Substitutions in a minibinder for a Zhihengliuella SseB domain protein

The target is an SseB protein N-terminal domain-containing protein from Zhihengliuella.

Target sequence: MSETPETNESPATGAPEFNPDAPQNDLEAALVAGQQDPEKAGEVIATFLNSEIFFLSSEEVTEESKDVAPLVLQNPDGEPRIAVFSDLRRVPEQYIETAPFGVKVTGAAVVQNLNGAGLVLNAGHQIGFEIPAEGVEAIRQDFRPVTPEEDA

Starting binder sequence: QSLKEKKEKMRKFIYKLSKKSAKKDKGGELVKYSLRQFNMAARNLQKLNKIGDNDEEKFEKLRKQFIEDVKKYFGEEEALKYLQ

The predicted pose of the binder on its target:
Amino acid sequence: MSETPETNESPATGAPEFNPDAPQNDLEAALVAGQQDPEKAGEVIATFLNSEIFFLSSEEVTEESKDVAPLVLQNPDGEPRIAVFSDLRRVPEQYIETAPFGVKVTGAAVVQNLNGAGLVLNAGHQIGFEIPAEGVEAIRQDFRPVTPEEDA
Amino acid sequence: QSLKEKKEKMRKFIYKLSKKSAKKDKGGELVKYSLRQFNMAARNLQKLNKIGDNDEEKFEKLRKQFIEDVKKYFGEEEALKYLQ
């Protein structure tokens, strides 16, 4: 009868529709692969640094609001972790009341601007990771954003 | 207009609203989101997806709630666009 609907612009990946148990983007696919293969840890970190992610803020962020207070969680040992998310659909509703503003940044920007805290990606989700503060410092010292001229 | 068509109209509108929850700052360097707007869109989509294609009563209840949510989070002009 009729052909495929012409409204194929709204794939589930670009809409609020969401399966939390499946990877939603390249970073999340790398996370799943790294969870199955420890030798891929470097690839996961590199992908994270080059990926767009989100942090949450209690205040609206502007170019003049350079001292943002991102949402900080504590791991079971009480250590502080900056909460970041690879997909806004992964943000638990309970955090929105205290941190209603999301900000898109690269993983590299987060690492470069952390001081004294680790990070947690996708807190409460199976597809995620946690990096303690000393790991973030090591990444900052050893890694730069990938640029083509540096690899040539 | 069938229930399936009504559900698809709402789904498409929810998608547009989720895109509207994002703003770019001057020069386009800072992309920021209203999580209240994004979450409202996401939660209504989840509710819509749980309504069967033959349950018009549940759909109309959700549709009324959705219209009020659109007014609250995006304003009355945006809600009027959906009602067209």

Every structure and every effect on binding described here is a computed prediction, not a measurement.

The first variant makes the substitution L45→K in the binder's second helix, where L45 has no steady target contact. True or false: compared with the parent sequence (the best design so far), this changes predicted binding very little? False; binding deteriorates. The binder can no longer be placed reliably. The contacts do not explain why, though positive charge may be unwelcome here.

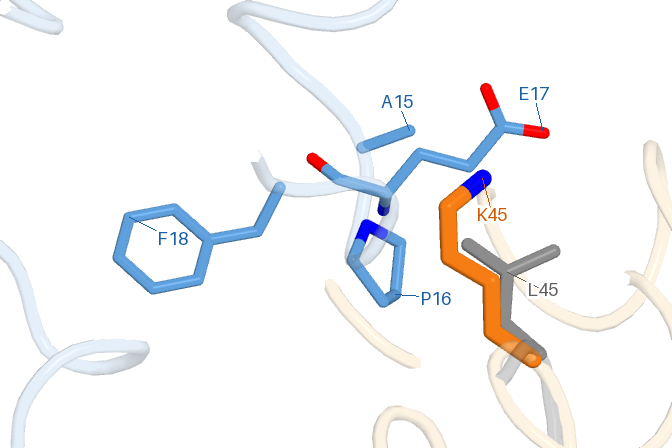
L45→K overlaid on the parent's pose near target P16, E17 and F18, with the old side chain gray, the new one orange and target residues blue. These views use one predicted model apiece and draw its polar contacts as dashes; the description keeps to bonds found in a majority of the models.

Binder loop residue L30 only grazes target V61 and V103. Would you expect the L30→G variant to bind more tightly or more loosely? More loosely, the prediction says, and its position becomes uncertain. Glycine may leave the loop too flexible to position the strand that follows.

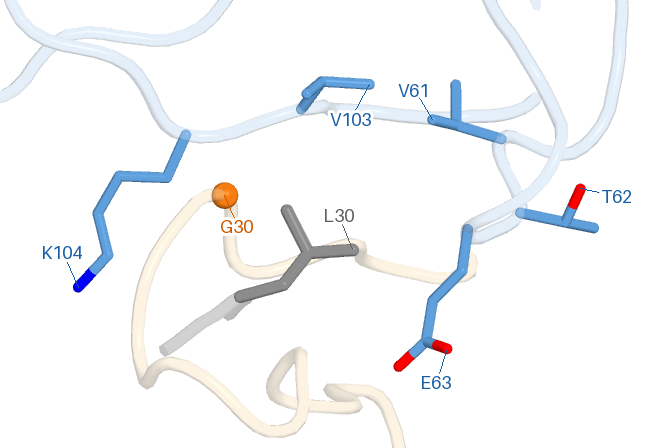
L30→G with target V61, T62, E63 and V103.

N49, in the binder's second helix, lightly brushes target E17. Is predicted binding gained or reduced with N49→Y? Reduced. No dependable binding arrangement emerges. The bulky ring may be hard to accommodate, but so slight a contact explains little.

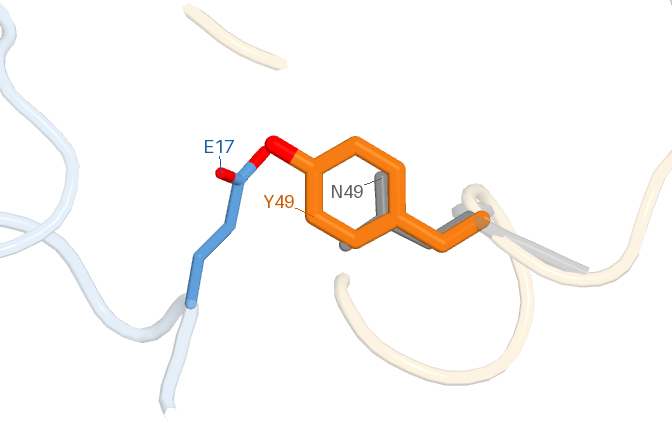
N49→Y overlaid on the parent's pose beside target E17.

Y33, on the binder's second strand, lies against target F54, L88, G102 and K104 and shares a backbone hydrogen bond with G102. Is the Y33→W variant a weaker or stronger partner for the target? Weaker, as modelled, with no clear placement. Tryptophan's double ring is probably too large for this space.

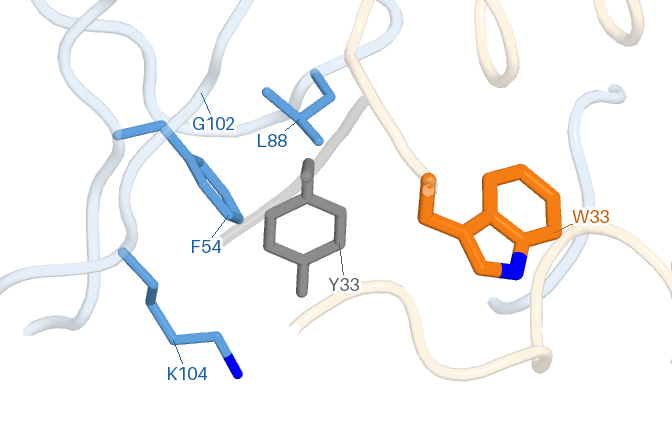
Y33→W overlaid on the parent's pose among target F54, L88, G102 and K104.

In the binder, K12 of the first helix makes no lasting target contact, and loop residue K26 just reaches target E63. True or false: K12→R/K26→R changes predicted binding very little? True. Both arginines keep the positive charge and neither steadily engages the target. The parent sequence stays.

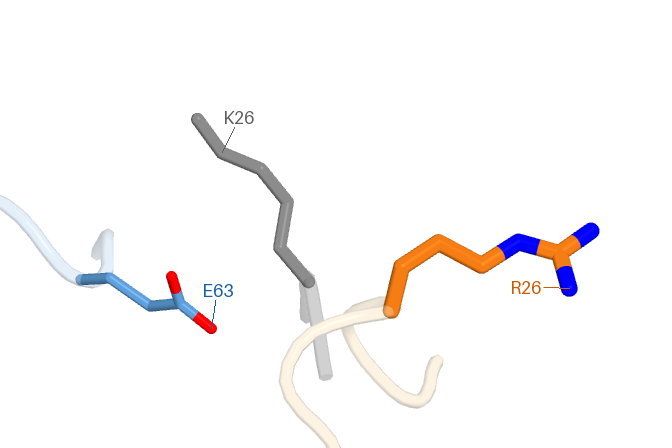
K26→R beside target E63.

K19, also in the binder's first helix, has no regular partner on the target. Can you tell whether K19→Q binds more tightly or more loosely? Neither; it is predicted to bind about as well and is not kept. Q19 finds no partner either, and a new hydrogen bond between binder N39 and target E93 brings no evident benefit.

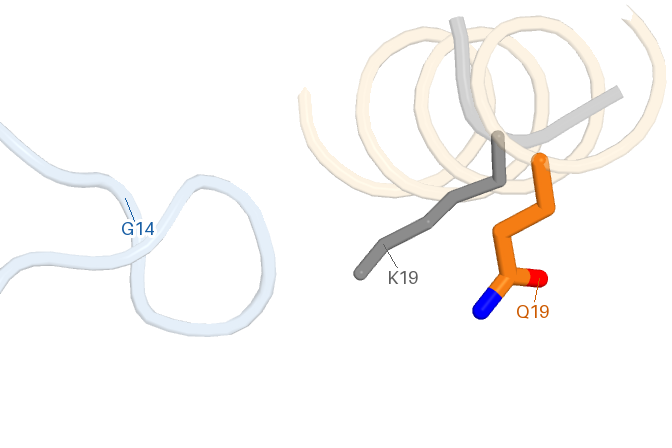
K19→Q near target G14.

L35, in the binder's second helix, nestles among target L56, L88, I96, P100, F101 and G102, with a backbone hydrogen bond to P100. Is predicted binding gained or reduced with L35→F? Greatly reduced. The binder has no trustworthy placement, suggesting that this hydrophobic pocket cannot fit a rigid aromatic ring.

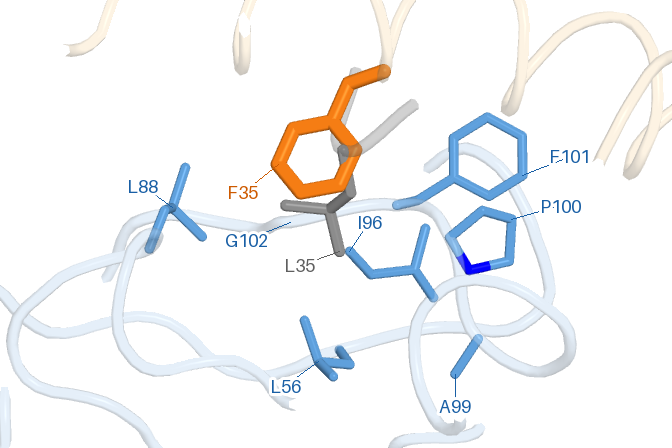
L35→F among target L56, L88, I96, P100 and F101.

Y33→T replaces the binder ring that rests on target F54, L88, G102 and K104. Is this variant a weaker or stronger partner? Weaker, according to the prediction, and the complex is poorly defined. Threonine suits strands but probably cannot cover the same surface. Together with the tryptophan result, this points to a need for a particular size and shape.

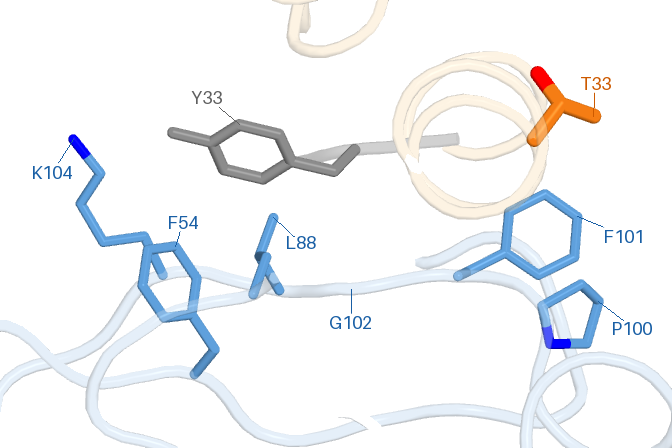
Y33→T overlaid on the parent's pose among target F54, L88, G102 and K104.

R36, in the binder's second helix, leans on target P100. True or false: R36→M makes little difference to computed binding? True, so the parent sequence stands. M36 touches target I96 instead, perhaps trading one modest nonpolar contact for another.

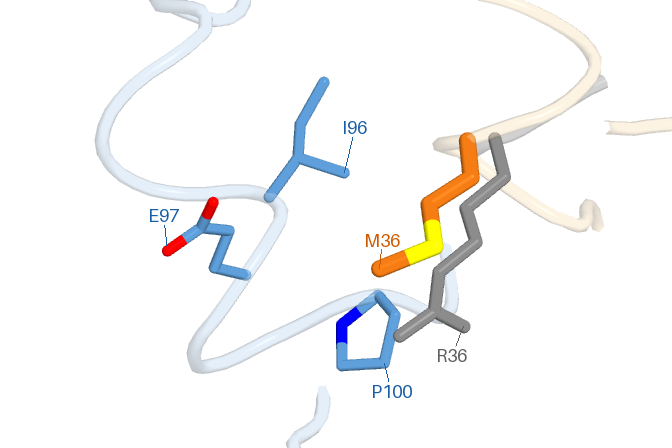
R36→M with target I96, E97 and P100.

Binder strand residue V31 rests against target K104 and hydrogen-bonds to it backbone to backbone, while N39 in the binder's second helix touches target I96. Would you say V31→Q/N39→V binds more tightly or more loosely? Far more loosely in the prediction, which cannot settle on a placement. Valine favors strands over helices, so either substitution could disturb the backbone, but their effects cannot be separated.

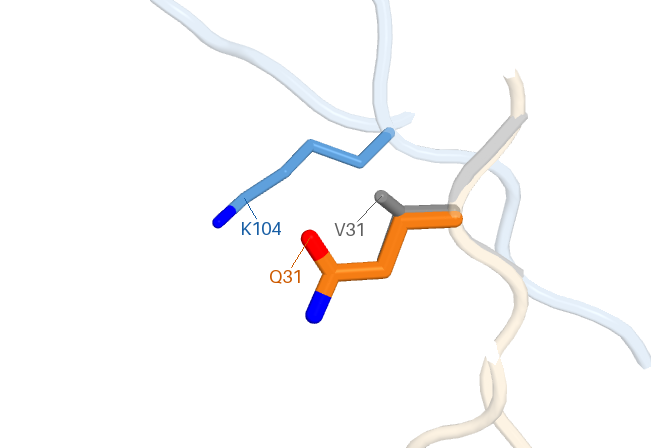
V31→Q beside target K104.

Y15, in the binder's first helix, has no consistent target contact. Is predicted binding gained or reduced with Y15→F? Neither; it is about unchanged, and tyrosine stays. The binder shifts and F15 skims target S10, so the lost hydroxyl seems to matter little.

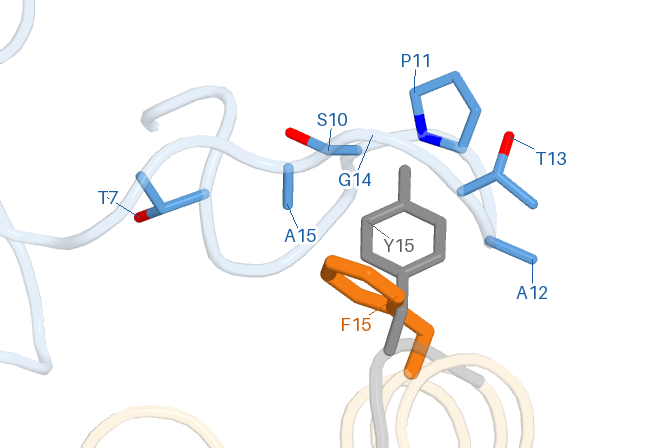
Y15→F near target S10, P11, A12 and T13.

In the binder's second helix, R36 meets target P100, and F38 lies against target L88 and R89. Is R36→N/F38→E a weaker or stronger partner? Much weaker, as computed, with no reliable arrangement on the target. Since position 36 tolerates methionine, losing the F38 ring is the likelier cause, although neither substitution is tested alone.

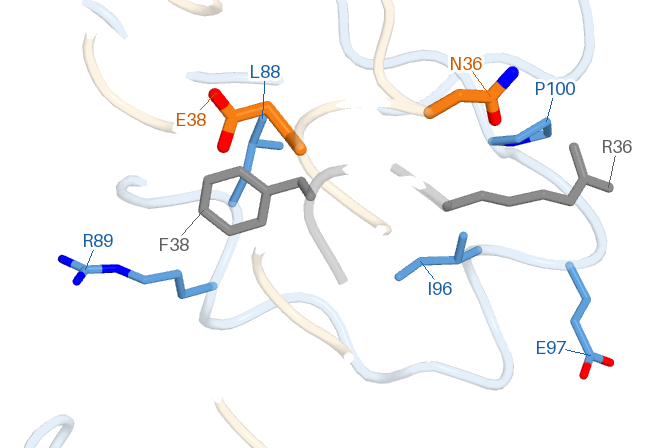
R36→N/F38→E with target L88, R89, I96 and P100.

K19→L puts a hydrophobic side chain at a binder helix position with no steady target contact. True or false: predicted binding hardly changes? True. Leucine, like glutamine, makes no lasting contact, suggesting that this position lies outside the interface. The starting design remains the parent sequence.

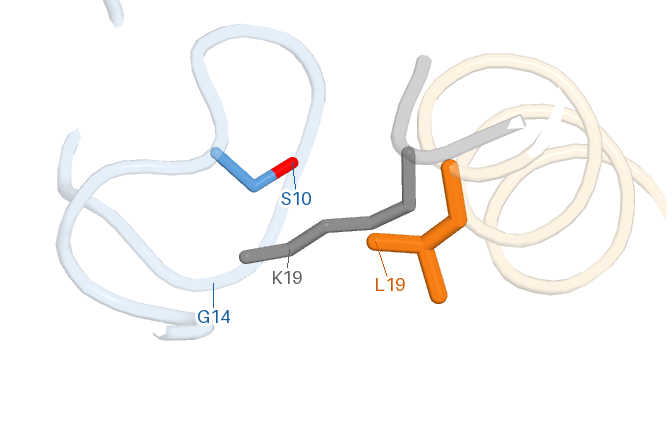
K19→L near target S10 and G14.

L45→E places an acid in the binder's second helix, where leucine has no regular target partner. Could you say whether this variant binds more tightly or more loosely? Far more tightly, by prediction, and it becomes the parent sequence. E45 has no steady contact either, while binder L30 now touches target E63, which hardly explains so large a gain. The opposite result with lysine suggests that negative charge is favored here.

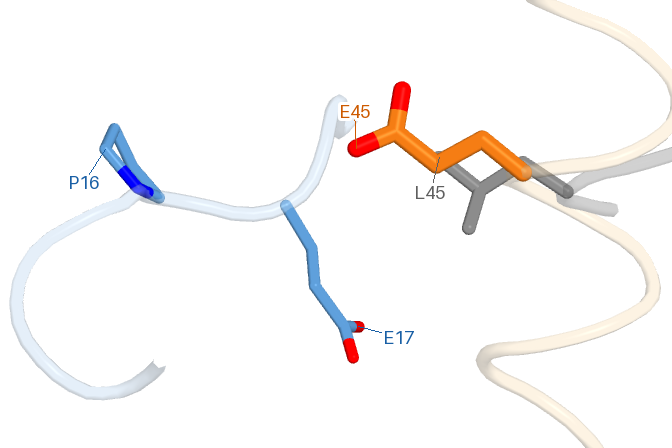
L45→E near target P16 and E17.

In this new parent, binder strand residue K32 forms a salt bridge with target E60 and a hydrogen bond to the backbone of target V61. Is predicted binding gained or reduced with K32→V? Gained, and the substitution is carried forward. V32 sits against target V61, F101 and V103, and binder K23 takes over the salt bridge. Target E63 loses its contact with binder L30 and a hydrogen bond from binder D25. Valine probably suits both the strand and this nonpolar patch.

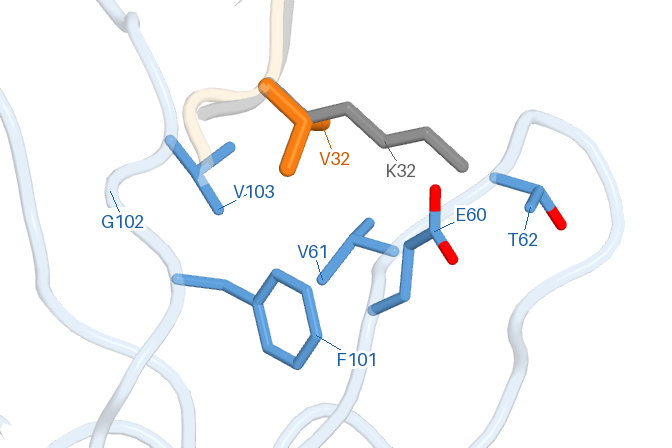
K32→V with target E60, V61, F101 and V103.

S18, in the binder's first helix, lacks a steady contact, while binder L35 now touches target L88, I96, P100, F101 and G102. Is S18→M/L35→M a weaker or stronger partner? Stronger, the prediction indicates, and both substitutions join the parent sequence. M18 reaches target R89, and M35 adds target L56 and V91 to leucine's contacts. The binder shifts, so that its R43 and E45 form salt bridges with target E93 and R89 respectively, while its V32 leaves target V61. Flexible methionine may fill the pocket in a way phenylalanine cannot, but neither substitution can take sole credit.

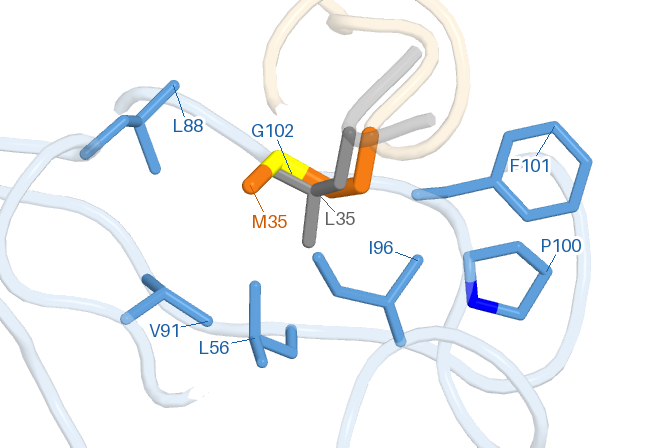
L35→M among target L56, L88, V91, I96 and P100.

Binder K19 still has no steady contact, and binder loop residue D25 presses against the like-charged target E63. True or false: K19→I/D25→N leaves predicted binding much the same? True, and neither is kept. I19 makes no lasting contact, N25 hydrogen-bonds to target E63, and binder V32 regains target V61. The like charges may cost little in a loop where water can screen them.

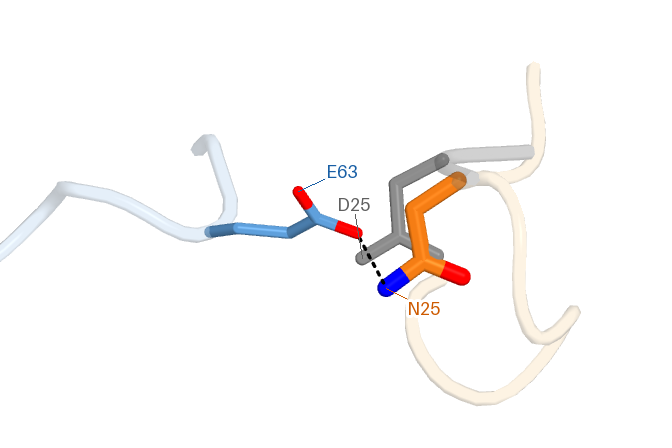
D25→N beside target E63.

In the parent sequence, binder Y33 covers target F54, L88 and G102, and binder N49 rests on target E17. Would you expect Y33→A/N49→H to bind more tightly or more loosely? Much more loosely, as modelled, so the parent stays. A33 keeps only the backbone hydrogen bond to target G102, H49 still touches target E17, and the salt bridge from binder E45 to target R89 disappears. The missing ring is the likely cause, though histidine may contribute, since tyrosine at position 49 is also unfavorable.

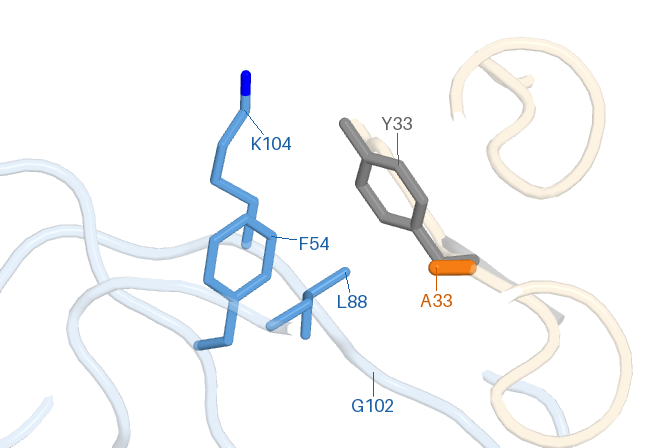
Y33→A with target F54, L88, G102 and K104.

The best design overall carries S18→M/K32→V/L35→M/L45→E. Its interface is confidently modelled, and it is predicted to bind far better than the starting design.

Final binder sequence: QSLKEKKEKMRKFIYKLMKKSAKKDKGGELVVYSMRQFNMAARNEQKLNKIGDNDEEKFEKLRKQFIEDVKKYFGEEEALKYLQ

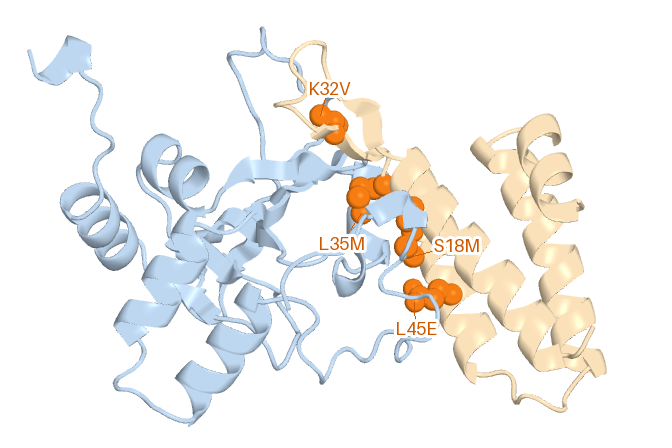
The final complex, with the target pale blue, the binder pale orange and side chains that differ from the start as orange spheres.

For this target, the predictions favor a binder strand whose positions 31 and 33 pair with the backbone of target K104 and G102, surrounded by well-fitted nonpolar contacts. These come from valine at 32 against target F101, tyrosine at 33 against target F54 and L88, methionine or leucine at 35 in the pocket lined by target L88, I96 and P100, and probably phenylalanine at 38. Glutamate at 45 gives the largest predicted gain, and in the final model both it and methionine at 18 meet target R89. Binder position 19 tolerates varied side chains.

The predictions disfavor an aromatic ring at 35, a larger or much smaller residue at 33, glycine at 30, lysine at 45 and tyrosine at 49, along with the pairs V31→Q/N39→V and R36→N/F38→E.